# Worked Problems in Binder Design: A DUF5753 Domain-Containing Protein

The target is a DUF5753 domain-containing protein from Streptomycetaceae, and the binder is an 84-residue miniprotein.

Target sequence: MDNVVGELGWGRTKLIRIESAKVRLSAADLRKLGKLYGADANDLARLHELMDAAGSTPWFAAYTDLLTAALMEYIELEAMAAQIHMANTGVLPGLLQSRSYATAVYESQPHIPDPDQAARLVEVRMKRQRVITEDGVPLRAIIGQALLHVATGGRDVLKEQLGLLAEMSELANVELRVVPFSAERAILTSGISVFDFDAEPGGDQEPSVAFTEHEGSMLLRDAELDVRRFRRLLDHLATQSLDPDESRHMITKRMEEL

Starting binder sequence: SEKKRRMNRIIRNQLTDLVQHGKLTPFEQRRALRYIASLNEDLAERVFDRMIAEAEERGNERAARIIRSFQEAVRAAARKRRAR

Predicted starting complex, target first:
Amino acid sequence: MDNVVGELGWGRTKLIRIESAKVRLSAADLRKLGKLYGADANDLARLHELMDAAGSTPWFAAYTDLLTAALMEYIELEAMAAQIHMANTGVLPGLLQSRSYATAVYESQPHIPDPDQAARLVEVRMKRQRVITEDGVPLRAIIGQALLHVATGGRDVLKEQLGLLAEMSELANVELRVVPFSAERAILTSGISVFDFDAEPGGDQEPSVAFTEHEGSMLLRDAELDVRRFRRLLDHLATQSLDPDESRHMITKRMEEL
Amino acid sequence: SEKKRRMNRIIRNQLTDLVQHGKLTPFEQRRALRYIASLNEDLAERVFDRMIAEAEERGNERAARIIRSFQEAVRAAARKRRAR
């Protein structure tokens, strides 16, 4: 106690409060502790990042009254991913939805309590898309052909949505594949997403994580075997899908039929 | 070493406070929990049990859920290692 107090220039009360986390370490005090104890530079950088993050406000903080913890984590994973893989059932991927389609999706849900809350949820969905359209996060999305036919929001909304989908599929960071009705070995019973990350500088590989979607709930699946199973499923679905050019052609053709 | 153990205790307690009382997003909370586990692998279970109890006592259901979910993932990984 006394040696640490003397070398750090702290009062005894400050050291006790820091050790009990009643006072948060400053960046300067963290550097002093790291130097005194010979702490690994990567460990100090990790702690510093988390302390800085605790002092910042994410863009979705204005919407936390509408978002579950699982969805907030999902949104952050989208922004930090080195690669996003997904396969969707029920509705088209939220990262690729038009505003009118997203509005129709929320209006189709019987438990959304009022139009203002639905509009705010649509805004969240539009803001999420910046990770694709501005930040260039790589996305590989697989959708079933049936989603090109389900007229969520009506024929005009679906037509607009398919046009946007074709346009976004031409982005360098977006690979979109359609599993055709003719696919003989493609089973997709729920939405799945897998997020891959870059290795931290000089540090450990950040583990991949997955989410599954069940009855409107998102479930984090980060056990290594679960992630491997979902990756194998996504790889298999890709083998059952049209290539990206064929997929875009099918989307465009369906759009022209509307 | 004695110095390393004291540093790890300080870091652990600071991270615990950030997870339970800080403005971390769920992703950042999981990163902090992973770091806590790496510091005290043998004691991580007890640390997480205490963190869950404290979060529940304060009514912080979000933190309790995140910590419990992470703890279950760690238990599942440990069971698979023992089965080999």

Every structure and binding outcome here is a computer estimate drawn from modelled interfaces; none has been measured.

## 1. Q14→E + I66→M

Problem: The template is the starting design. Q14, in binder helix 1, uses its side chain to hydrogen-bond to the backbone of target residues I18, V23 and L25, and it packs against R24 and L25. I66, in helix 4, only grazes target E73. Is it true, as my colleague thinks, that the Q14→E + I66→M variant binds the target more poorly than the template?

Solution: Yes, your colleague is right, as far as the prediction goes: binding is expected to be weaker, and the template stays as it was. The model does not place either new side chain reliably, so no new contacts can be read. A likely factor is that glutamate brings a negative charge where a neutral amide had been bonding, but the two replacements are not separated here.

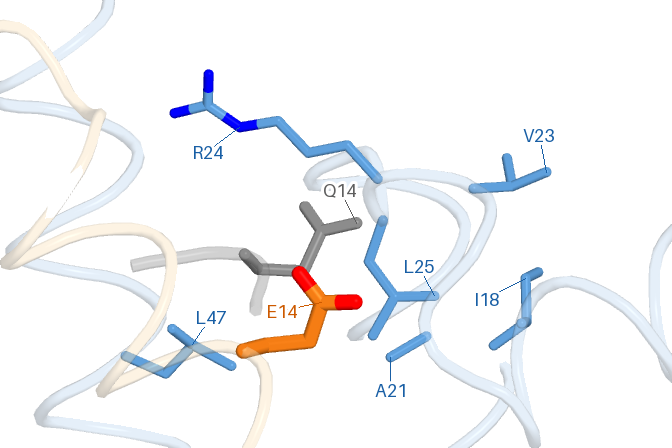
Close-up of Q14→E, with the old side chain in gray, the new one in orange and target residues I18, A21, V23, R24, L25 and L47 in blue. In every panel, a dashed line is a polar contact in that particular model; the text follows the consensus of the predictions, so the two can differ.

## 2. I10→K

Problem: I10 sits in helix 1 of the binder and packs on E19 and L33 of the target. With I10→K, is binding to the target tightened or loosened?

Solution: Loosened, by the look of the prediction, so the replacement is dropped. The variant's own pose is too uncertain to show what K10 touches. Lysine could in principle attract E19, but it also puts a charge where a greasy side chain had met L33, and that probably costs more than it returns.

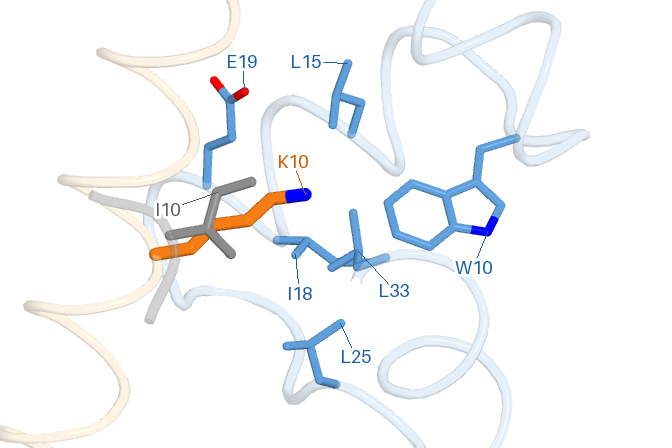
Close-up of I10→K, laid onto the earlier design's pose, with target residues W10, L15, I18, E19, L25 and L33.

## 3. R12→L

Problem: R12 is also in helix 1, but it has no steady contact with the target. Does the R12→L variant enhance binding of the binder to the target?

Solution: No, binding is predicted to be about the same, and the template is kept. L12 finds no steady contact either. There are small shifts elsewhere: the binder's R6 now packs on target Y37 and M7 on A39, while L24 no longer packs on A53. The simplest reading is that a side chain away from the target has little direct influence on binding, whether charged or greasy.

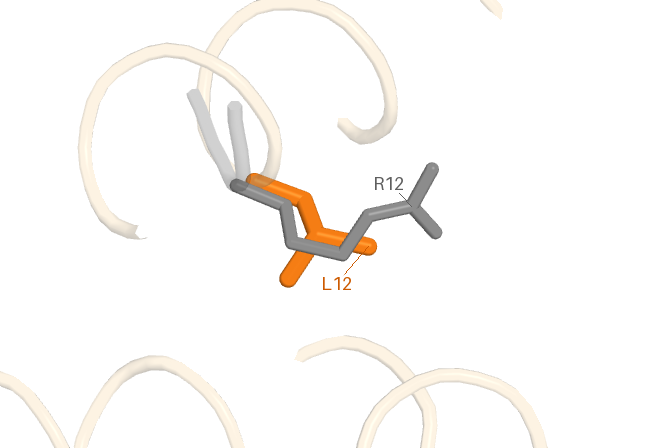
Close-up of R12→L, where no target residue is close enough to be drawn.

## 4. K3→R + Q14→W

Problem: K3, near the start of helix 1, packs on target Y37. Q14 makes the hydrogen bonds to the backbone of I18, V23 and L25 described in the first problem, and packs on R24 and L25. Choose one label for K3→R + Q14→W: beneficial, detrimental, or neutral.

Solution: Detrimental, according to the prediction; the template does not change. Neither new side chain has a trustworthy position. K3→R keeps the positive charge, whereas Q14→W swaps an amide for a bulky ring that cannot replace all three hydrogen bonds. That makes position 14 the likelier source of the loss, though this pair cannot prove it.

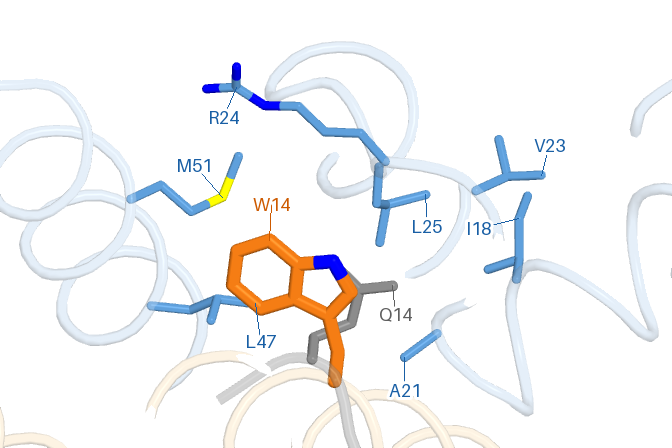
Close-up of Q14→W, with target residues I18, A21, V23, R24, L25, L47 and M51.

## 5. L18→V + R30→K

Problem: L18, in helix 1, packs on target R24, L50 and M51. R30, in helix 2, forms salt bridges with target E73 and D222 and packs on L220. Is it true, as my colleague thinks, that the L18→V + R30→K variant binds more poorly than the template?

Solution: Yes, your colleague's view matches the prediction, and neither replacement is carried forward. The new contacts cannot be read with confidence. Valine is smaller than leucine and may fill the space by L50 and M51 less well; lysine keeps the charge of arginine but is a different shape. Which of the two matters more is left open.

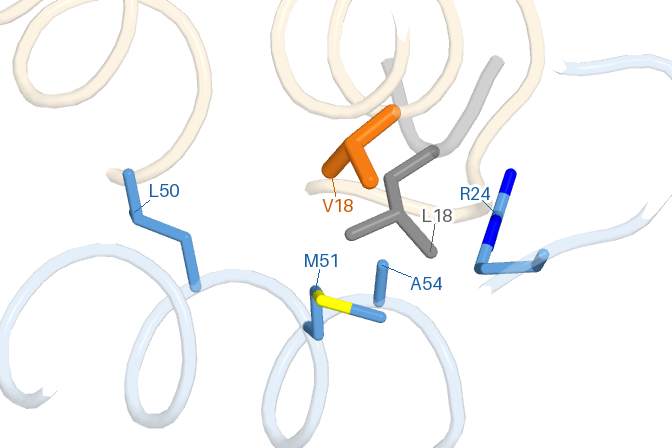
Close-up of L18→V, with target residues R24, L50, M51 and A54.

## 6. G22→Y + R34→I

Problem: G22 lies in the loop after helix 1 and comes only marginally close to target R24. R34, in helix 2, forms a salt bridge with target E206 and packs on P207. With G22→Y + R34→I, is binding tightened or loosened?

Solution: Loosened, the model suggests, and the template stands. No dependable pose is available for Y22 or I34. Isoleucine has no charge with which to keep the salt bridge to E206, which may be part of the answer, but the tyrosine arrived at the same time and could share the blame.

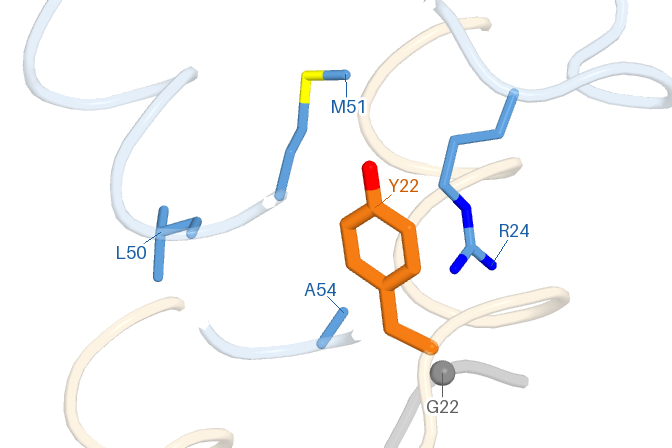
Close-up of G22→Y, laid onto the earlier design's pose, with target residues R24, L50, M51 and A54.

## 7. E28→F

Problem: E28, in helix 2, packs on target A53 but also sits close to target E76, which carries the same negative charge. Does the E28→F variant enhance binding of the binder to the target?

Solution: Yes, it is predicted to enhance binding by a wide margin, and E28→F joins the template. F28 packs on target E49, L50, A53 and M80. Elsewhere, R6 gains packing on Y37, M7 gains A39, and the backbone of F27 hydrogen-bonds to E76; in exchange, F27 loses L77, R30 loses L220 and R31 loses its salt bridge with E200. The gain probably comes from removing a like-charge clash and giving L50, A53 and M80 a nonpolar partner.

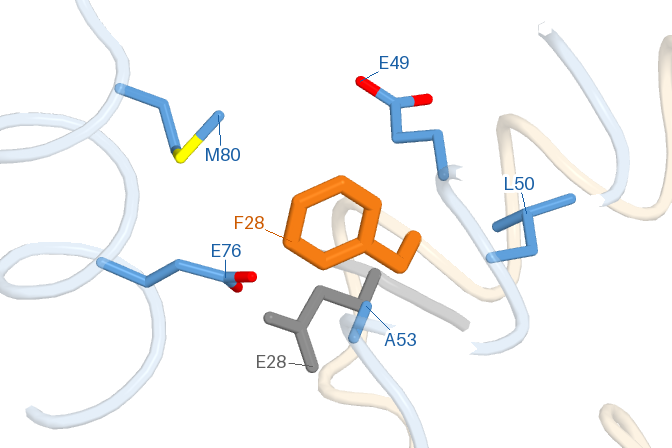
Close-up of E28→F, with target residues E49, L50, A53, E76 and M80.

## 8. F28→Q

Problem: The template now carries F28, which packs on target E49, L50, A53 and M80. Choose one label for F28→Q: beneficial, detrimental, or neutral.

Solution: Detrimental, and strongly so by prediction; F28 is retained. Q28 makes only slight contact with L50, A53 and E76. F27 regains packing on L77 but loses its backbone hydrogen bond to E76, and R31 no longer packs on E49 or E200. Glutamine has no negative charge, so relief from repulsion does not seem to be enough: this position appears to need nonpolar surface as well.

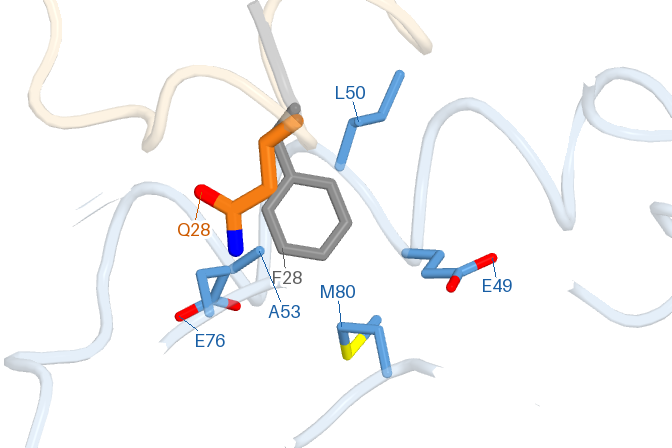
Close-up of F28→Q, with target residues E49, L50, A53, E76 and M80.

## 9. Y35→D

Problem: Y35, further along helix 2, packs on target R46 in the current template. Is it true, as my colleague thinks, that the Y35→D variant binds more poorly than the template?

Solution: Yes, the prediction sides with your colleague, and Y35 stays. D35 still packs on R46 and even forms a salt bridge with it. Meanwhile, R31 loses its packing on E49 and R34 its packing on P207. The new charge pair evidently does not make up for the rest, perhaps because the small, charged aspartate gives up the surface of the aromatic ring.

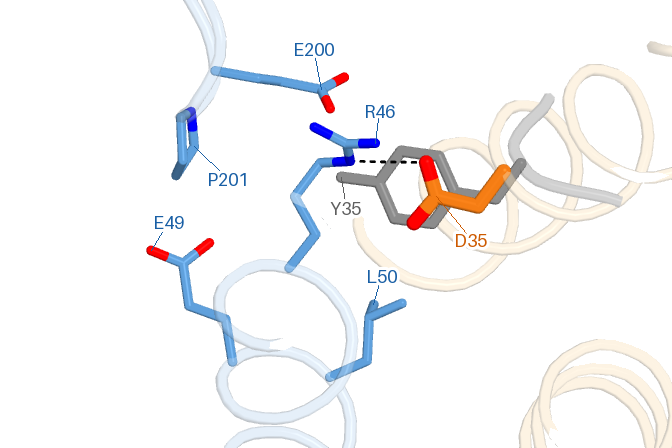
Close-up of Y35→D, with target residues R46, E49, L50, E200 and P201.

## 10. R6→F + L24→K

Problem: R6, in helix 1, forms a salt bridge with target E19 and packs on Y37. L24, in the loop before helix 2, packs on target A53 and A54. With R6→F + L24→K, is binding tightened or loosened?

Solution: Loosened, and greatly, if the prediction holds; the template is unchanged. The model gives no reliable placement for either new side chain. Both swaps run against their surroundings: phenylalanine cannot pair with the charge of E19, and lysine brings a charge to two alanines. Either could be responsible, or both.

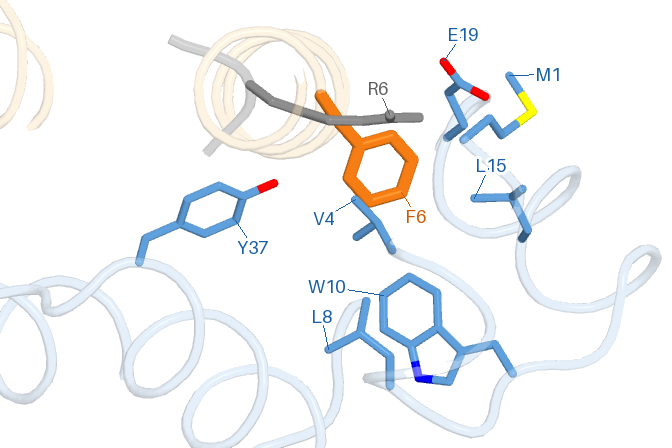
Close-up of R6→F, with target residues M1, V4, L8, W10, L15, E19 and Y37.

## 11. Y35→F

Problem: Position 35 is tried again, from the same Y35 packing on target R46. Does the Y35→F variant enhance binding of the binder to the target?

Solution: Yes, binding is predicted to improve, and Y35→F enters the template beside E28→F. F35 packs on target D43, R46 and L47, and the binder's R31 and R34 each gain a salt bridge with E200. The replacement removes only a hydroxyl group, so a plausible reason is that the less polar ring suits L47 better.

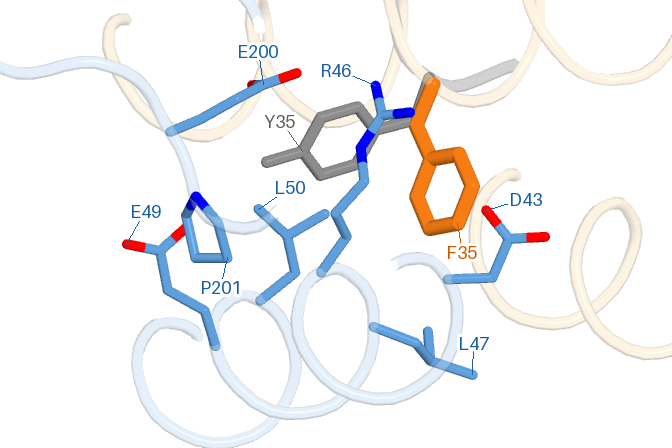
Close-up of Y35→F, with target residues D43, R46, L47, E49, L50, E200 and P201.

## 12. F27→R

Problem: F27, in helix 2, packs on target E76, M80, F197 and E206, and its backbone hydrogen-bonds to E76. Choose one label for F27→R: beneficial, detrimental, or neutral.

Solution: Detrimental, with a large predicted loss, so F27 remains. R27 packs on E76, L77 and M80 and forms a salt bridge with E206, but the contact with F197 and the backbone hydrogen bond are gone. The likely lesson is that a favorable charge pair does not replace an aromatic side chain beside M80 and F197.

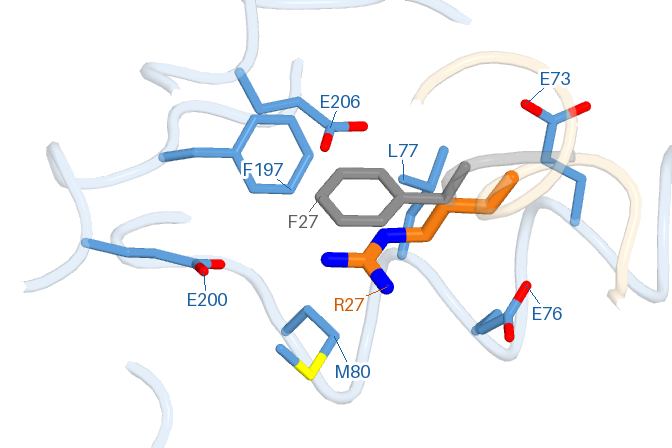
Close-up of F27→R, with target residues E73, E76, L77, M80, F197, E200 and E206.

## 13. D17→H + P26→F

Problem: D17, in helix 1, forms a salt bridge with target R24. P26, at the start of helix 2, packs on target E73. Is it true, as my colleague thinks, that the D17→H + P26→F variant binds more poorly than the template?

Solution: No, it is predicted to bind more strongly, and both replacements are carried forward. H17 packs on target A21. F26 packs on E73, L77 and L220, and its backbone hydrogen-bonds to E76. T25 also gains P58, R62 gains A70 and R30 gains a salt bridge with D222, while R30 loses its bridge with E73 and both Q14 and L18 lose R24. The added nonpolar surface of F26 against L77 and L220 is a reasonable explanation, but the pair was never split, so the share due to H17 is unknown.

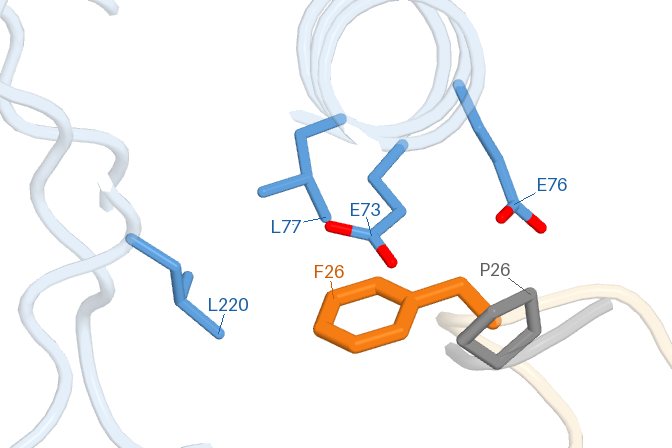
Close-up of P26→F, with target residues E73, E76, L77 and L220.

## 14. Q14→I

Problem: Q14 still hydrogen-bonds to the backbone of target I18, V23 and L25, and packs on L25. This time it is replaced alone. With Q14→I, is binding tightened or loosened?

Solution: Loosened, and by a large amount in the prediction; Q14 is kept. I14 has no dependable pose. Isoleucine's side chain cannot form hydrogen bonds, so the loss of those three is the probable cause.

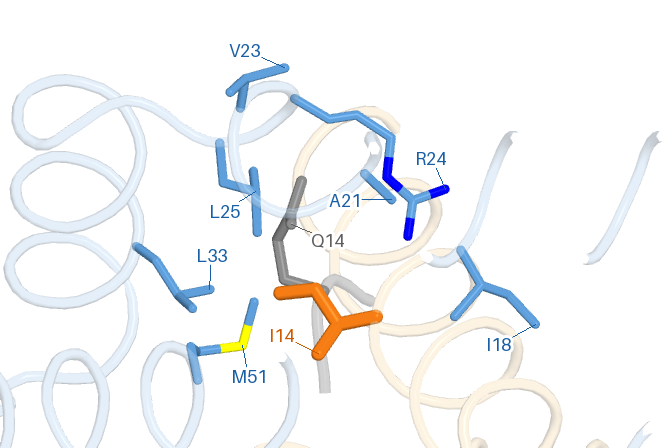
Close-up of Q14→I, with target residues I18, A21, V23, R24, L25, L33 and M51.

## 15. F28→W

Problem: F28 packs on target E49, L50, A53 and M80. Does the F28→W variant, which exchanges one aromatic side chain for a larger one, enhance binding of the binder to the target?

Solution: No, it is predicted to reduce binding, and F28 stays. W28 packs on the same four target residues, so the local contacts do not explain the result. Changes appear further away: R65 gains a salt bridge with E73, but Q14 loses its hydrogen bond to the backbone of L25, R62 loses A70 and I66 loses L220. The larger ring may fit less comfortably, though that is only a guess.

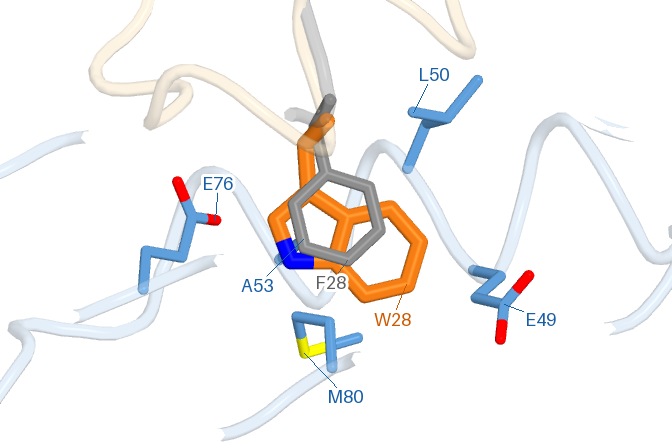
Close-up of F28→W, with target residues E49, L50, A53, E76 and M80.

## 16. L18→F

Problem: L18, in helix 1, packs on target L50 and M51. Choose one label for L18→F: beneficial, detrimental, or neutral.

Solution: Detrimental, by prediction, and leucine is retained. F18 packs on M51 and A54 but gives up L50, which L15 now picks up. Elsewhere, R6 loses M1, R62 loses A70 and I66 loses L220. Both side chains are nonpolar, so size is the likelier issue: the bulkier ring seems not to settle where leucine did.

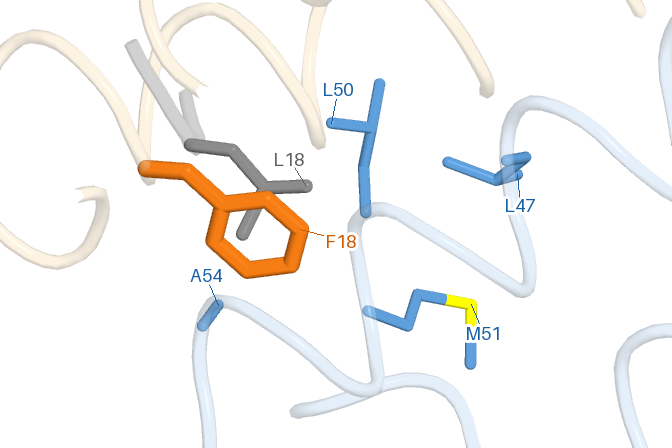
Close-up of L18→F, with target residues L47, L50, M51 and A54.

## 17. R31→E + F35→Y

Problem: R31, in helix 2, forms salt bridges with target E49 and E206, hydrogen-bonds through its side chain to the backbone of D198, and packs on E200 and E206. F35 packs on target D43, R46 and L47; its replacement restores the starting residue. Is it true, as my colleague thinks, that the R31→E + F35→Y variant binds more poorly than the template?

Solution: Yes, your colleague is right according to the prediction, and the expected loss is large. Neither new side chain is placed with confidence. Glutamate at 31 would face E49, E200 and E206 with the same charge, a probable source of repulsion, but the return to tyrosine came with it and the two effects are not separated.

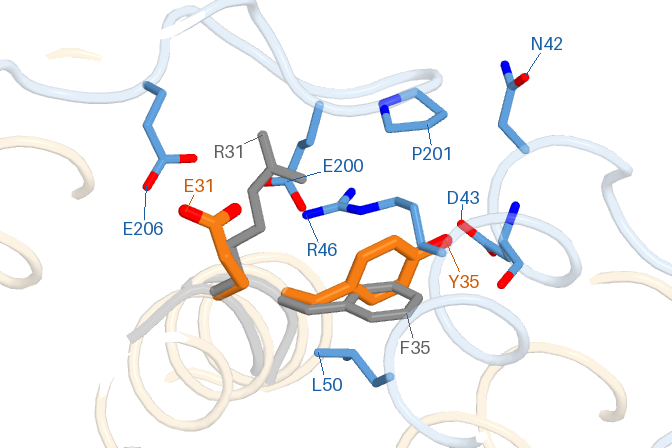
Close-up of R31→E + F35→Y, laid onto the earlier design's pose, with target residues N42, D43, R46, L50, E200, P201 and E206.

## The final template

The best design overall is the template left standing after the last problem. It carries D17→H, P26→F, E28→F and Y35→F, and is predicted to bind far more strongly than the starting design.

Final binder sequence: SEKKRRMNRIIRNQLTHLVQHGKLTFFFQRRALRFIASLNEDLAERVFDRMIAEAEERGNERAARIIRSFQEAVRAAARKRRAR

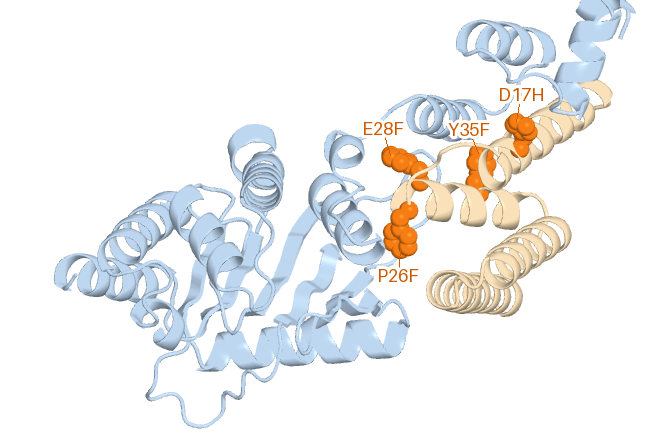
The whole final complex, with the target in pale blue, the binder in pale orange and the side chains that differ from the start as orange spheres.

## What this target wants from a binder

The predictions favor a binder whose second helix sets nonpolar rings against the target and surrounds them with positive charge. Position 28 is the clearest case: phenylalanine, packed near L50, A53 and M80, is preferred to glutamate, glutamine and tryptophan alike. Position 27 also favors phenylalanine over arginine, even though arginine gains a salt bridge. Position 35 favors phenylalanine over tyrosine and aspartate. Phenylalanine at 26 looks helpful against L77 and L220, but it was only tested together with histidine at 17.

In helix 1, position 14 calls for glutamine, whose side chain bonds to the target's backbone; isoleucine alone is predicted to be very costly, and glutamate and tungsten-sized bulk such as tryptophan fared poorly in company. Position 10 favors isoleucine over lysine. Position 18 favors leucine over phenylalanine, and perhaps over valine, which was tried only in a pair.

Arginines at 6, 30, 31 and 34 face acidic target residues, among them E19, E49, E200, E206 and D222. Keeping them positive is the sensible default, though each was replaced only alongside another residue. The same caution applies to leucine at 24, beside A53 and A54. Position 12, away from the target, appears tolerant.

What to avoid, on these predictions, is negative charge facing the target's glutamates, the loss of side chains that bond to its backbone, and the trade of a well-packed nonpolar side chain for a single new salt bridge. Extra bulk is no safe bet either: a larger ring can keep the same contacts and still be predicted to bind less well.